# Editing a nanobody against a CopC family protein

The target was a copper resistance CopC family protein from Rhodobacterales: MLKPLRRRTALLALAFCLAVPAFAHSKKEASSPADGATLSAAPEVITLTFDKPTTVTSIRLTGSDGTDHEVERRSPLTPATTFEATPAAIPAGSYIIEWRGLAEDGHPLQGTVSFSIQ

The starting nanobody, numbered sequentially rather than by an antibody scheme, was: EVQLVESGGGLVQPGGSLRLSCAASGGDFYLMIWGWFRQAPGKEREFVAAIKLSGNNPAYADSVKGRFTISADNSKNTAYLQMNSLKPEDTAVYYCAKAPLAGGIDWGQGTLVTVSS

Computed backbone of the complex, before any changes:
Amino acid sequence: MLKPLRRRTALLALAFCLAVPAFAHSKKEASSPADGATLSAAPEVITLTFDKPTTVTSIRLTGSDGTDHEVERRSPLTPATTFEATPAAIPAGSYIIEWRGLAEDGHPLQGTVSFSIQ
Amino acid sequence: EVQLVESGGGLVQPGGSLRLSCAASGGDFYLMIWGWFRQAPGKEREFVAAIKLSGNNPAYADSVKGRFTISADNSKNTAYLQMNSLKPEDTAVYYCAKAPLAGGIDWGQGTLVTVSS
Repeated sequence: MLKPLRRRTALLALAFCLAVPAFAHSKKEASSPADGATLSAAPEVITLTFDKPTTVTSIRLTGSDGTDHEVERRSPLTPATTFEATPAAIPAGSYIIEWRGLAEDGHPLQGTVSFSIQ
Repeated sequence: EVQLVESGGGLVQPGGSLRLSCAASGGDFYLMIWGWFRQAPGKEREFVAAIKLSGNNPAYADSVKGRFTISADNSKNTAYLQMNSLKPEDTAVYYCAKAPLAGGIDWGQGTLVTVSS
């Protein structure tokens, strides 16, 4: 007689855990430039908006040619629902913003925003 | 990966002071932001203070503003939290963080601060 396996109970518990933690965490709600946006001019401000207070700890702006462009933080380090930064004047092309942050409870977040300038 | 070791906690009376230290190994100090968090018994971990790796632009939770001072010493890859005018409500395990580039934060054991008469 094979031993009873508790894997079935563990699998059910894992499913419940995955659903609950994902709902409780902070996330990016929006950005400017919007993800996937096509712009007619270089943005003067990058804005990230979160559902709960977050500290953005890093932000990078990279062109499709691999060039890193300067981004100057405007926002203080105090956790907030809105983060602002000033990018360098950038030419027409395709770009990716890579960002990282910490929620108030220390939970890490990260994401990307893609946009282009015609 | 960065390893973080907190120290300097202890038992103090209300109104007392403590200085916490956070020594990091690995990673480049100028590429990250230092943070301090705390977790009181039965509560969620909460933000206390943060500072740029350059040692500039500190930020504080409202509950500690004016009493706590965060600083960093780039030559030692170390952050500090000077805690003055301590209150019983400041009793918690204090954790430092150096914001990771990927993955999660590997929280250390922290350092316990107890403020009690």

All structures and binding outcomes here were predicted by computer, not measured.

1. The first candidate changed Pro100 to Asp, Leu101 to Arg and Gly104 to Asp in the binder's CDR3. Its interface was predicted to bind far better than the starting design's. Gly104 had only grazed target Pro108, whereas Asp104 formed a salt bridge with target Arg100. Binder Asp100 made no steady contact, and position 101 lost its backbone hydrogen bond to that arginine. As the pose shifted, binder Lys52 met target Leu77, and binder Ala102 gained a backbone hydrogen bond to target Ser58. The charge pair plausibly helped, although no edit was isolated. All three were carried forward.

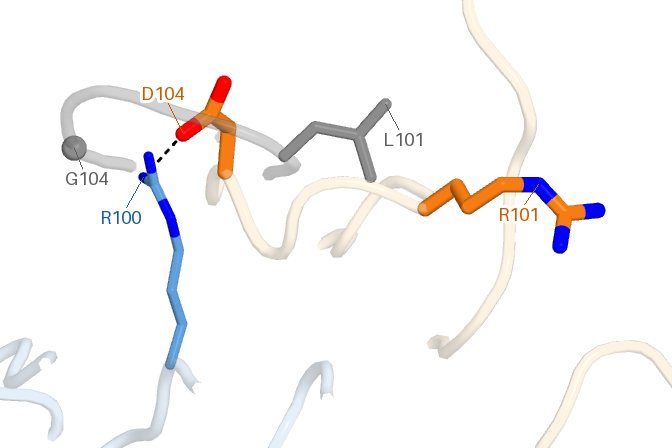
Leu101 to Arg and Gly104 to Asp near target Arg100, with old side chains gray, new ones orange and target residues blue. Each close-up shows one of several predicted models, with close polar atoms joined by dashes; only those that persist from model to model count as bonds in the text.

2. This candidate changed Arg101 to Asp and Ala102 to Glu in CDR3. Predicted affinity was essentially unaltered from the best design so far. Position 101 still brushed target Ser58, and Glu102 kept the backbone hydrogen bonds to target Ser58 and Arg100. Such bonds can survive a side-chain replacement, which may explain the tolerance. Neither edit was kept.

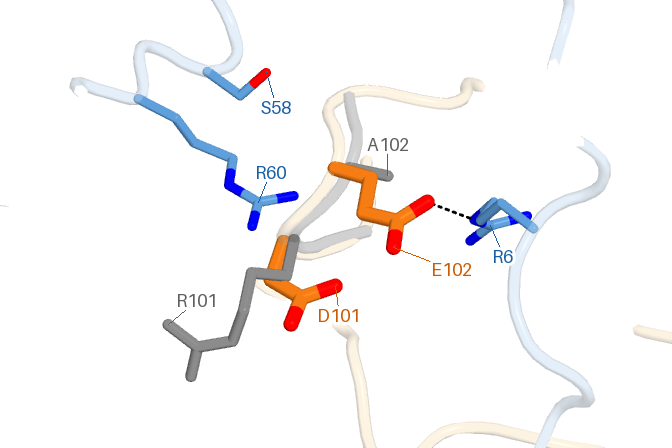
Arg101 to Asp and Ala102 to Glu, with target Arg6, Ser58 and Arg60.

3. After Ile33 to Pro in CDR1, Ala50 to Tyr in CDR2 and Arg101 to Tyr in CDR3, the binder was predicted to hold the target far more loosely than the best design so far. Ile33 had rested against target Thr57 and Leu77, and Ala50 against Leu77. No reliable pose emerged, so backbone distortion by proline or crowding by Tyr50 remained conjecture. The edits were dropped.

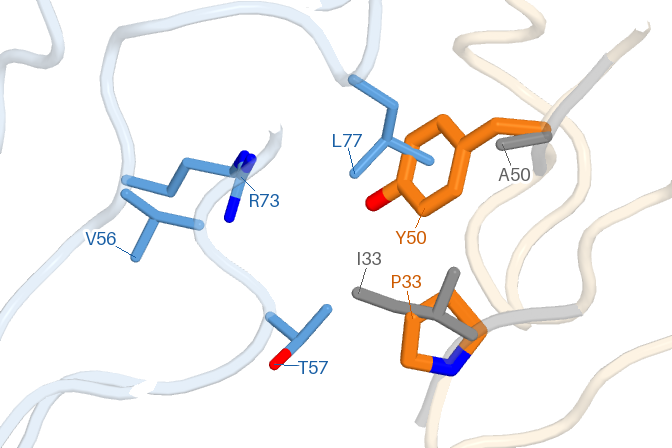
Ile33 to Pro and Ala50 to Tyr, with target Thr57, Arg73 and Leu77.

4. With Ala59 to Phe in CDR2 and Ala102 to Asp in CDR3, the modelled binder appeared to bind far less tightly than the best design so far. Ala59 had fitted against target Leu77 and Thr78, where a phenyl ring may have lacked room. The complex could not be placed with confidence, leaving either edit a possible cause, and both were discarded.

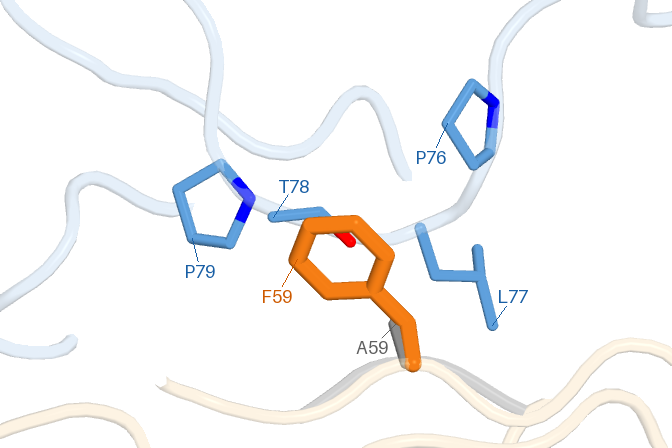
Ala59 to Phe beside target Pro76, Leu77, Thr78 and Pro79.

5. For the candidate with Lys52 to Trp in CDR2 and Ile105 to Met in CDR3, binding was expected to be far weaker than that of the best design so far. Lys52 had lain against target Leu77, and Ile105 against target Thr57 and Leu102. Both replacements offered hydrophobic surface in a different shape, but without a dependable pose their fit could not be judged. Neither was retained.

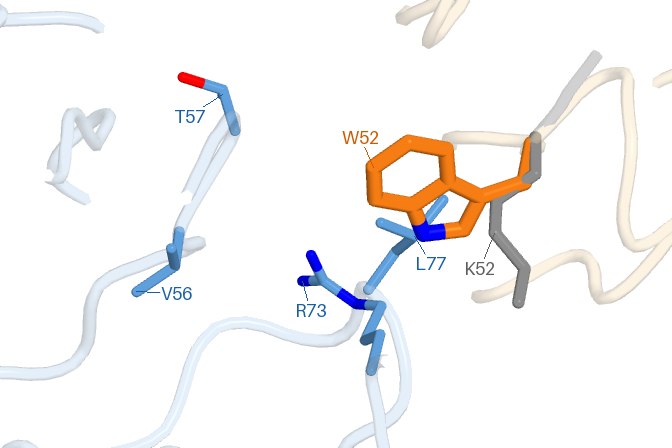
Lys52 to Trp, with target Thr57, Arg73 and Leu77.

6. After Gly103 to Asn, Asp104 to Glu and Ile105 to Ser in CDR3, the prediction was that the binder likely bound more loosely than the best design so far. In a shifted pose, Glu104 leaned on target Pro108 instead of pairing with target Arg100. Asn103 and Ser105 found no steady partners, and binder Ala102 lost its bond to target Ser58. Any of these losses could have contributed, and the candidate was set aside.

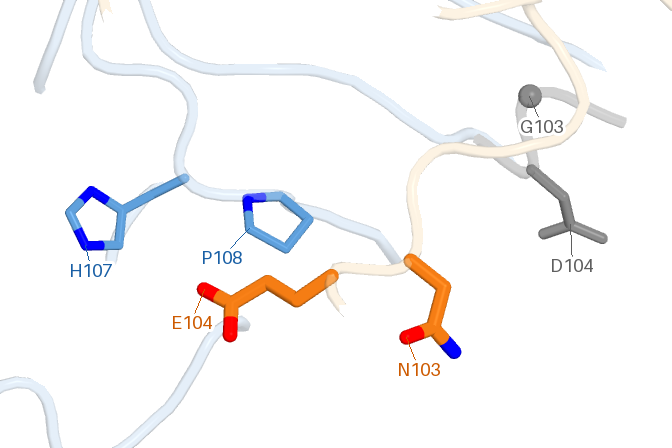
Gly103 to Asn and Asp104 to Glu, with target His107 and Pro108.

7. For the candidate with Gly103 to Glu and Ile105 to Tyr in CDR3, the interface was predicted to bind far worse than that of the best design so far. Gly103 had skimmed target Thr57, Ser58 and Arg100, while Ile105 contacted target Thr57 and Leu102. Two larger residues may have crowded this patch, but no trustworthy pose was available to show it. Both edits were dropped.

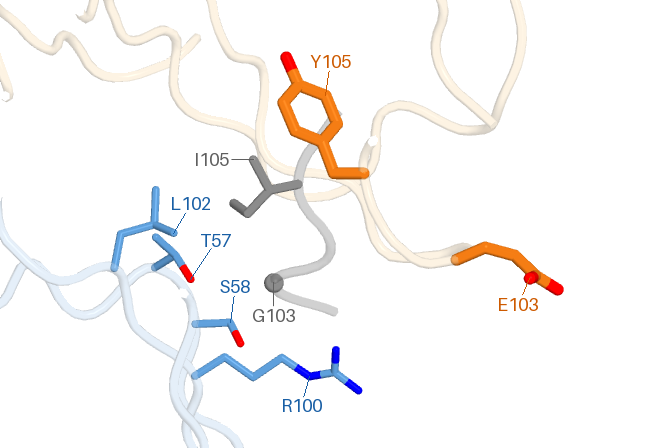
Gly103 to Glu and Ile105 to Tyr, with target Thr57, Ser58, Arg100 and Leu102.

8. This candidate combined Ile33 to Tyr in CDR1 with Gly103 to Ser in CDR3. Its predicted affinity stayed in the same class as the best design so far. The pose shifted, with Tyr33 leaving target Thr57 to lie along Arg73, Ser75, Pro76 and Leu77. Ser103 hydrogen-bonded to the backbone of target Ile59 and Val71, while framework Phe47 lost its backbone bond to target Glu104. Gains and losses may have cancelled, and the edits were not adopted.

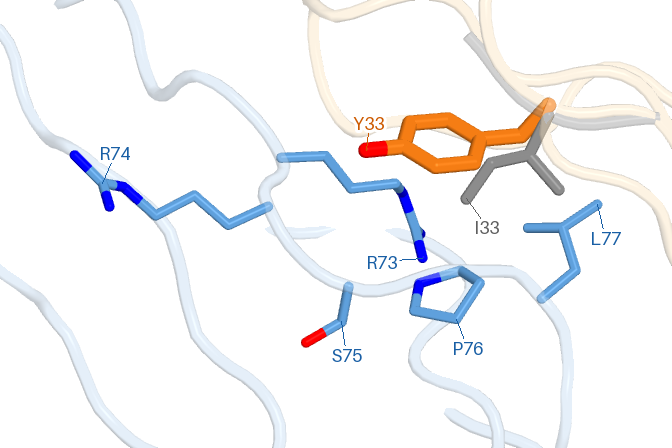
Ile33 to Tyr beside the target stretch from Arg73 through Leu77.

9. After Arg101 to Ser and Ile105 to Tyr in CDR3, the binder's computed hold was looser than that of the best design so far. Ser101, like arginine, only brushed target Ser58. Tyr105 kept isoleucine's partners, reached target Pro108, and hydrogen-bonded to target Thr57 and the backbone of target Gly101. However, binder Ala102 lost its bond to target Ser58, suggesting that accommodating the ring came at a cost elsewhere in the loop. Neither edit was kept.

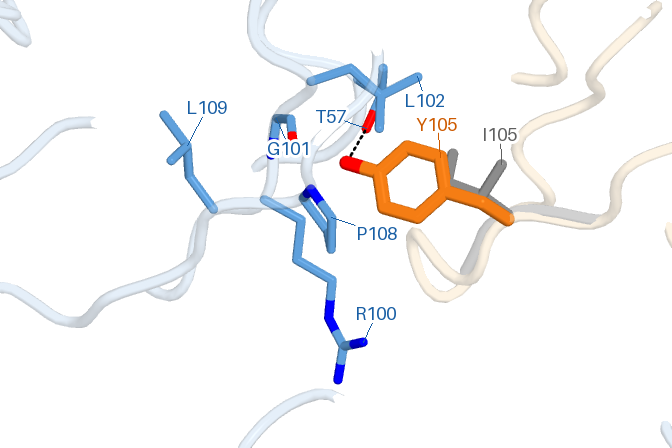
Ile105 to Tyr, with target Thr57, Gly101, Leu102 and Pro108.

10. With Ile33 to Thr in CDR1 and Ala102 to Thr in CDR3, the binder appeared in the prediction to bind less tightly than the best design so far. Thr33 traded target Thr57 for Pro76 while keeping Leu77. Thr102 merely grazed target Val71, without the backbone bonds to Ser58 and Arg100. The shifted pose also broke the bond between binder Phe47 and target Glu104. Lost hydrogen bonding offered a plausible explanation, and the edits were discarded.

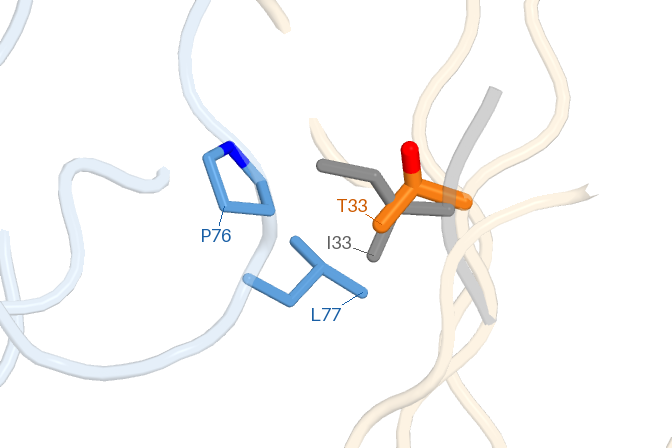
Ile33 to Thr beside target Pro76 and Leu77.

11. For Lys52 to Leu and Asn57 to Glu in CDR2, together with Ala102 to Glu in CDR3, expected binding was on par with the best design so far. Leucine touched target Leu77 as lysine had, suggesting that this contact needed no charge. Binder position 57 still had no steady partner, and Glu102 retained the backbone bond to target Ser58. None was carried forward.

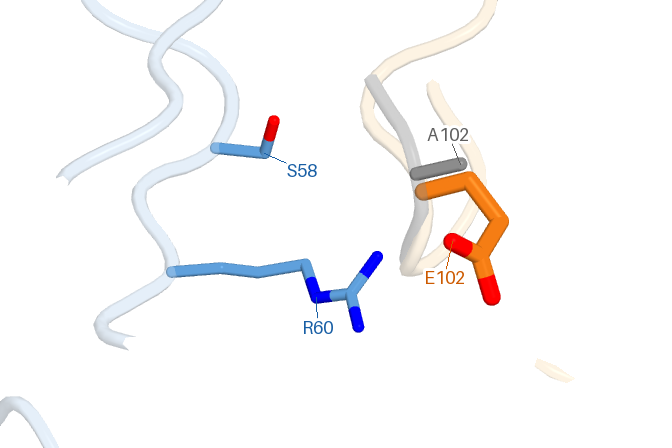
Ala102 to Glu, with target Ser58 and Arg60.

12. After Lys52 to Arg in CDR2 and Ile105 to Thr in CDR3, the binder likely bound tighter, as modelled, than the best design so far. Arg52 kept target Leu77 and also lay against target Arg73. Although like charges repel, flat guanidinium groups can stack, which may have made the approach acceptable. The smaller, still branched Thr105 kept target Leu102 but gave up target Thr57. Neither edit could be credited alone, and both were carried forward.

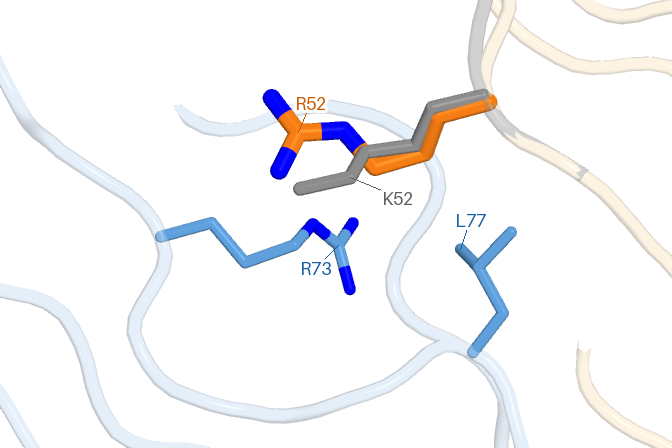
Lys52 to Arg beside target Arg73 and Leu77.

13. For the candidate with Ile33 to Asp in CDR1 and Asp104 to Glu in CDR3, the computed interface bound far worse than that of the best design so far. The binder took a different pose, with Asp33 touching target Pro76 and Leu77 and bonding to the latter's backbone. Glu104 hydrogen-bonded to target Ser58 in place of the salt bridge. That loss, or a charge beside nonpolar residues, may have been costly. The edits were dropped.

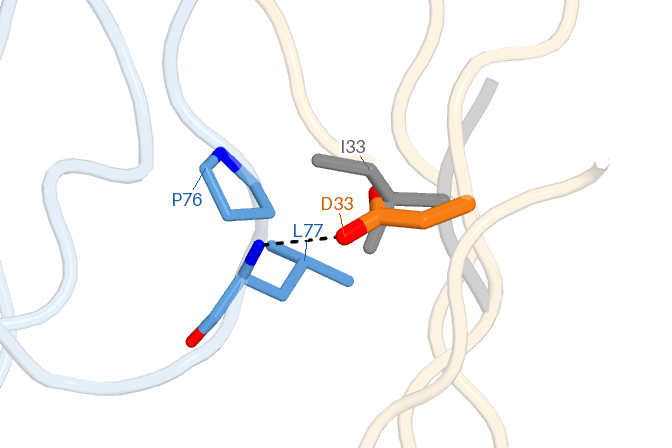
Ile33 to Asp beside target Pro76 and Leu77.

14. This candidate changed Gly103 to Asn and Asp104 to Arg in CDR3. Predicted affinity was severely compromised relative to the best design so far. Neither new residue made steady contact, and in the shifted pose framework Phe37 and Arg45 lost interactions with target Asp105. Reversing the charge that had paired with target Arg100 probably contributed. Neither edit was retained.

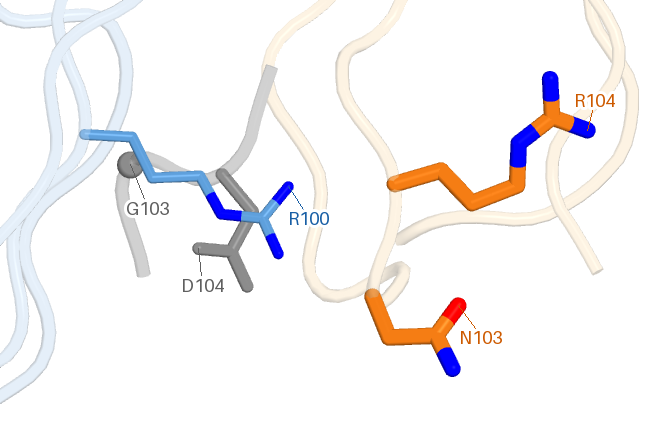
Gly103 to Asn and Asp104 to Arg, with target Arg100.

15. After Ile33 to Phe in CDR1 and Asp104 to Glu in CDR3, the binder was predicted to hold on far more loosely than the best design so far. Yet Phe33 still met target Thr57 and Leu77, and Glu104 still formed the salt bridge with target Arg100. The contacts did not explain the result, and the candidate was set aside.

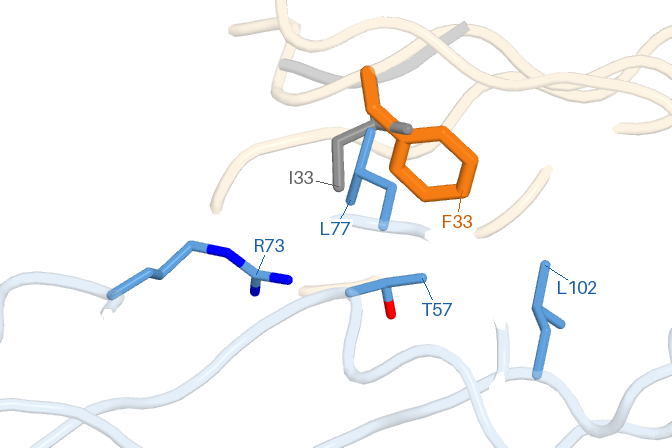
Ile33 to Phe, with target Thr57, Arg73, Leu77 and Leu102.

16. With Ala50 to Asn in CDR2 and Arg101 to Met in CDR3, the modelled binder appeared to bind much less tightly than the best design so far. Ala50 had sat against target Leu77, whereas Arg101 scarcely reached target Ser58. A larger, polar amide may have suited the leucine poorly, although the pose was too uncertain to tell. Both edits were discarded.

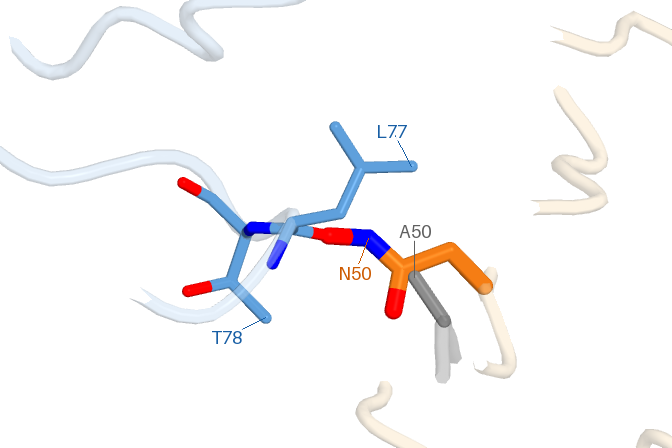
Ala50 to Asn beside target Leu77 and Thr78.

17. For Ala99 to Pro and Asp104 to Lys in CDR3, binding was expected to be far weaker than that of the best design so far. Pro99 added target Leu102 to alanine's contact with target Thr57, but Lys104 had no steady partner. The pose shifted, and binder Ala102 lost its bond to target Ser58. Removing the acidic partner of target Arg100 was again a plausible cause. The edits were not kept.

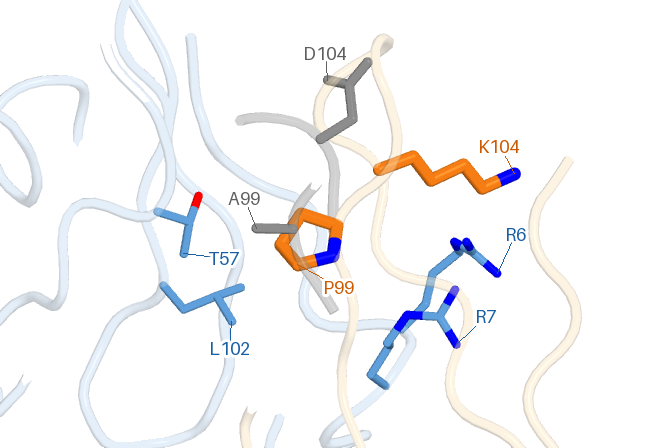
Ala99 to Pro and Asp104 to Lys, with target Arg6, Arg7, Thr57 and Leu102.

The best design overall was candidate 12, carrying Lys52 to Arg, Pro100 to Asp, Leu101 to Arg, Gly104 to Asp and Ile105 to Thr. It was predicted to bind far better than the start, with moderate confidence in the modelled interface.

Its sequence was: EVQLVESGGGLVQPGGSLRLSCAASGGDFYLMIWGWFRQAPGKEREFVAAIRLSGNNPAYADSVKGRFTISADNSKNTAYLQMNSLKPEDTAVYYCAKADRAGDTDWGQGTLVTVSS

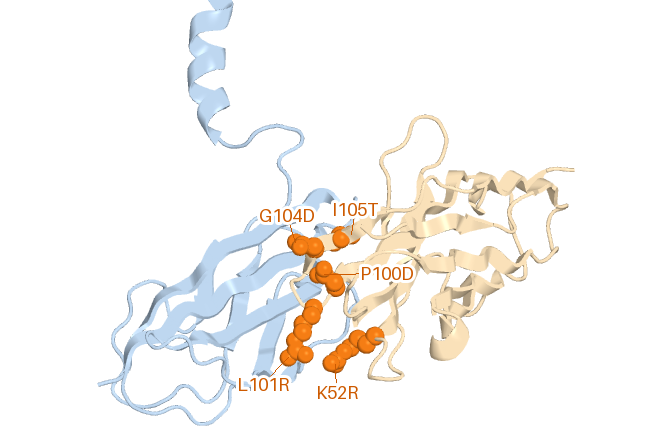
The final complex, with the target pale blue, the binder pale orange and side chains that differ from the start as orange spheres.

Against the target's strands, the predictions favored Asp at binder position 104, paired with target Arg100, and a backbone at binder position 102 able to bond with target Ser58. Ala or Glu preserved that bond. They also favored a compact, branched Thr or Ile at binder position 105 against target Leu102. Around target Leu77, the preferred binder offered nonpolar Ile33, small Ala50 and Ala59, and Arg52 reaching target Arg73. The unedited framework residues Phe37, Arg45, Phe47 and Trp107 completed the interface, mainly along target Glu104 through Gly106.

The predictions disfavored candidates with Glu, Arg or Lys at binder position 104, larger residues at 50 or 59, or Tyr at 105. Each of these came with other edits, so the individual preferences remained inferences. Overall, keeping the salt bridge and the backbone bond to target Ser58 was a better guide than adding bulk, though it did not guarantee strong predicted binding.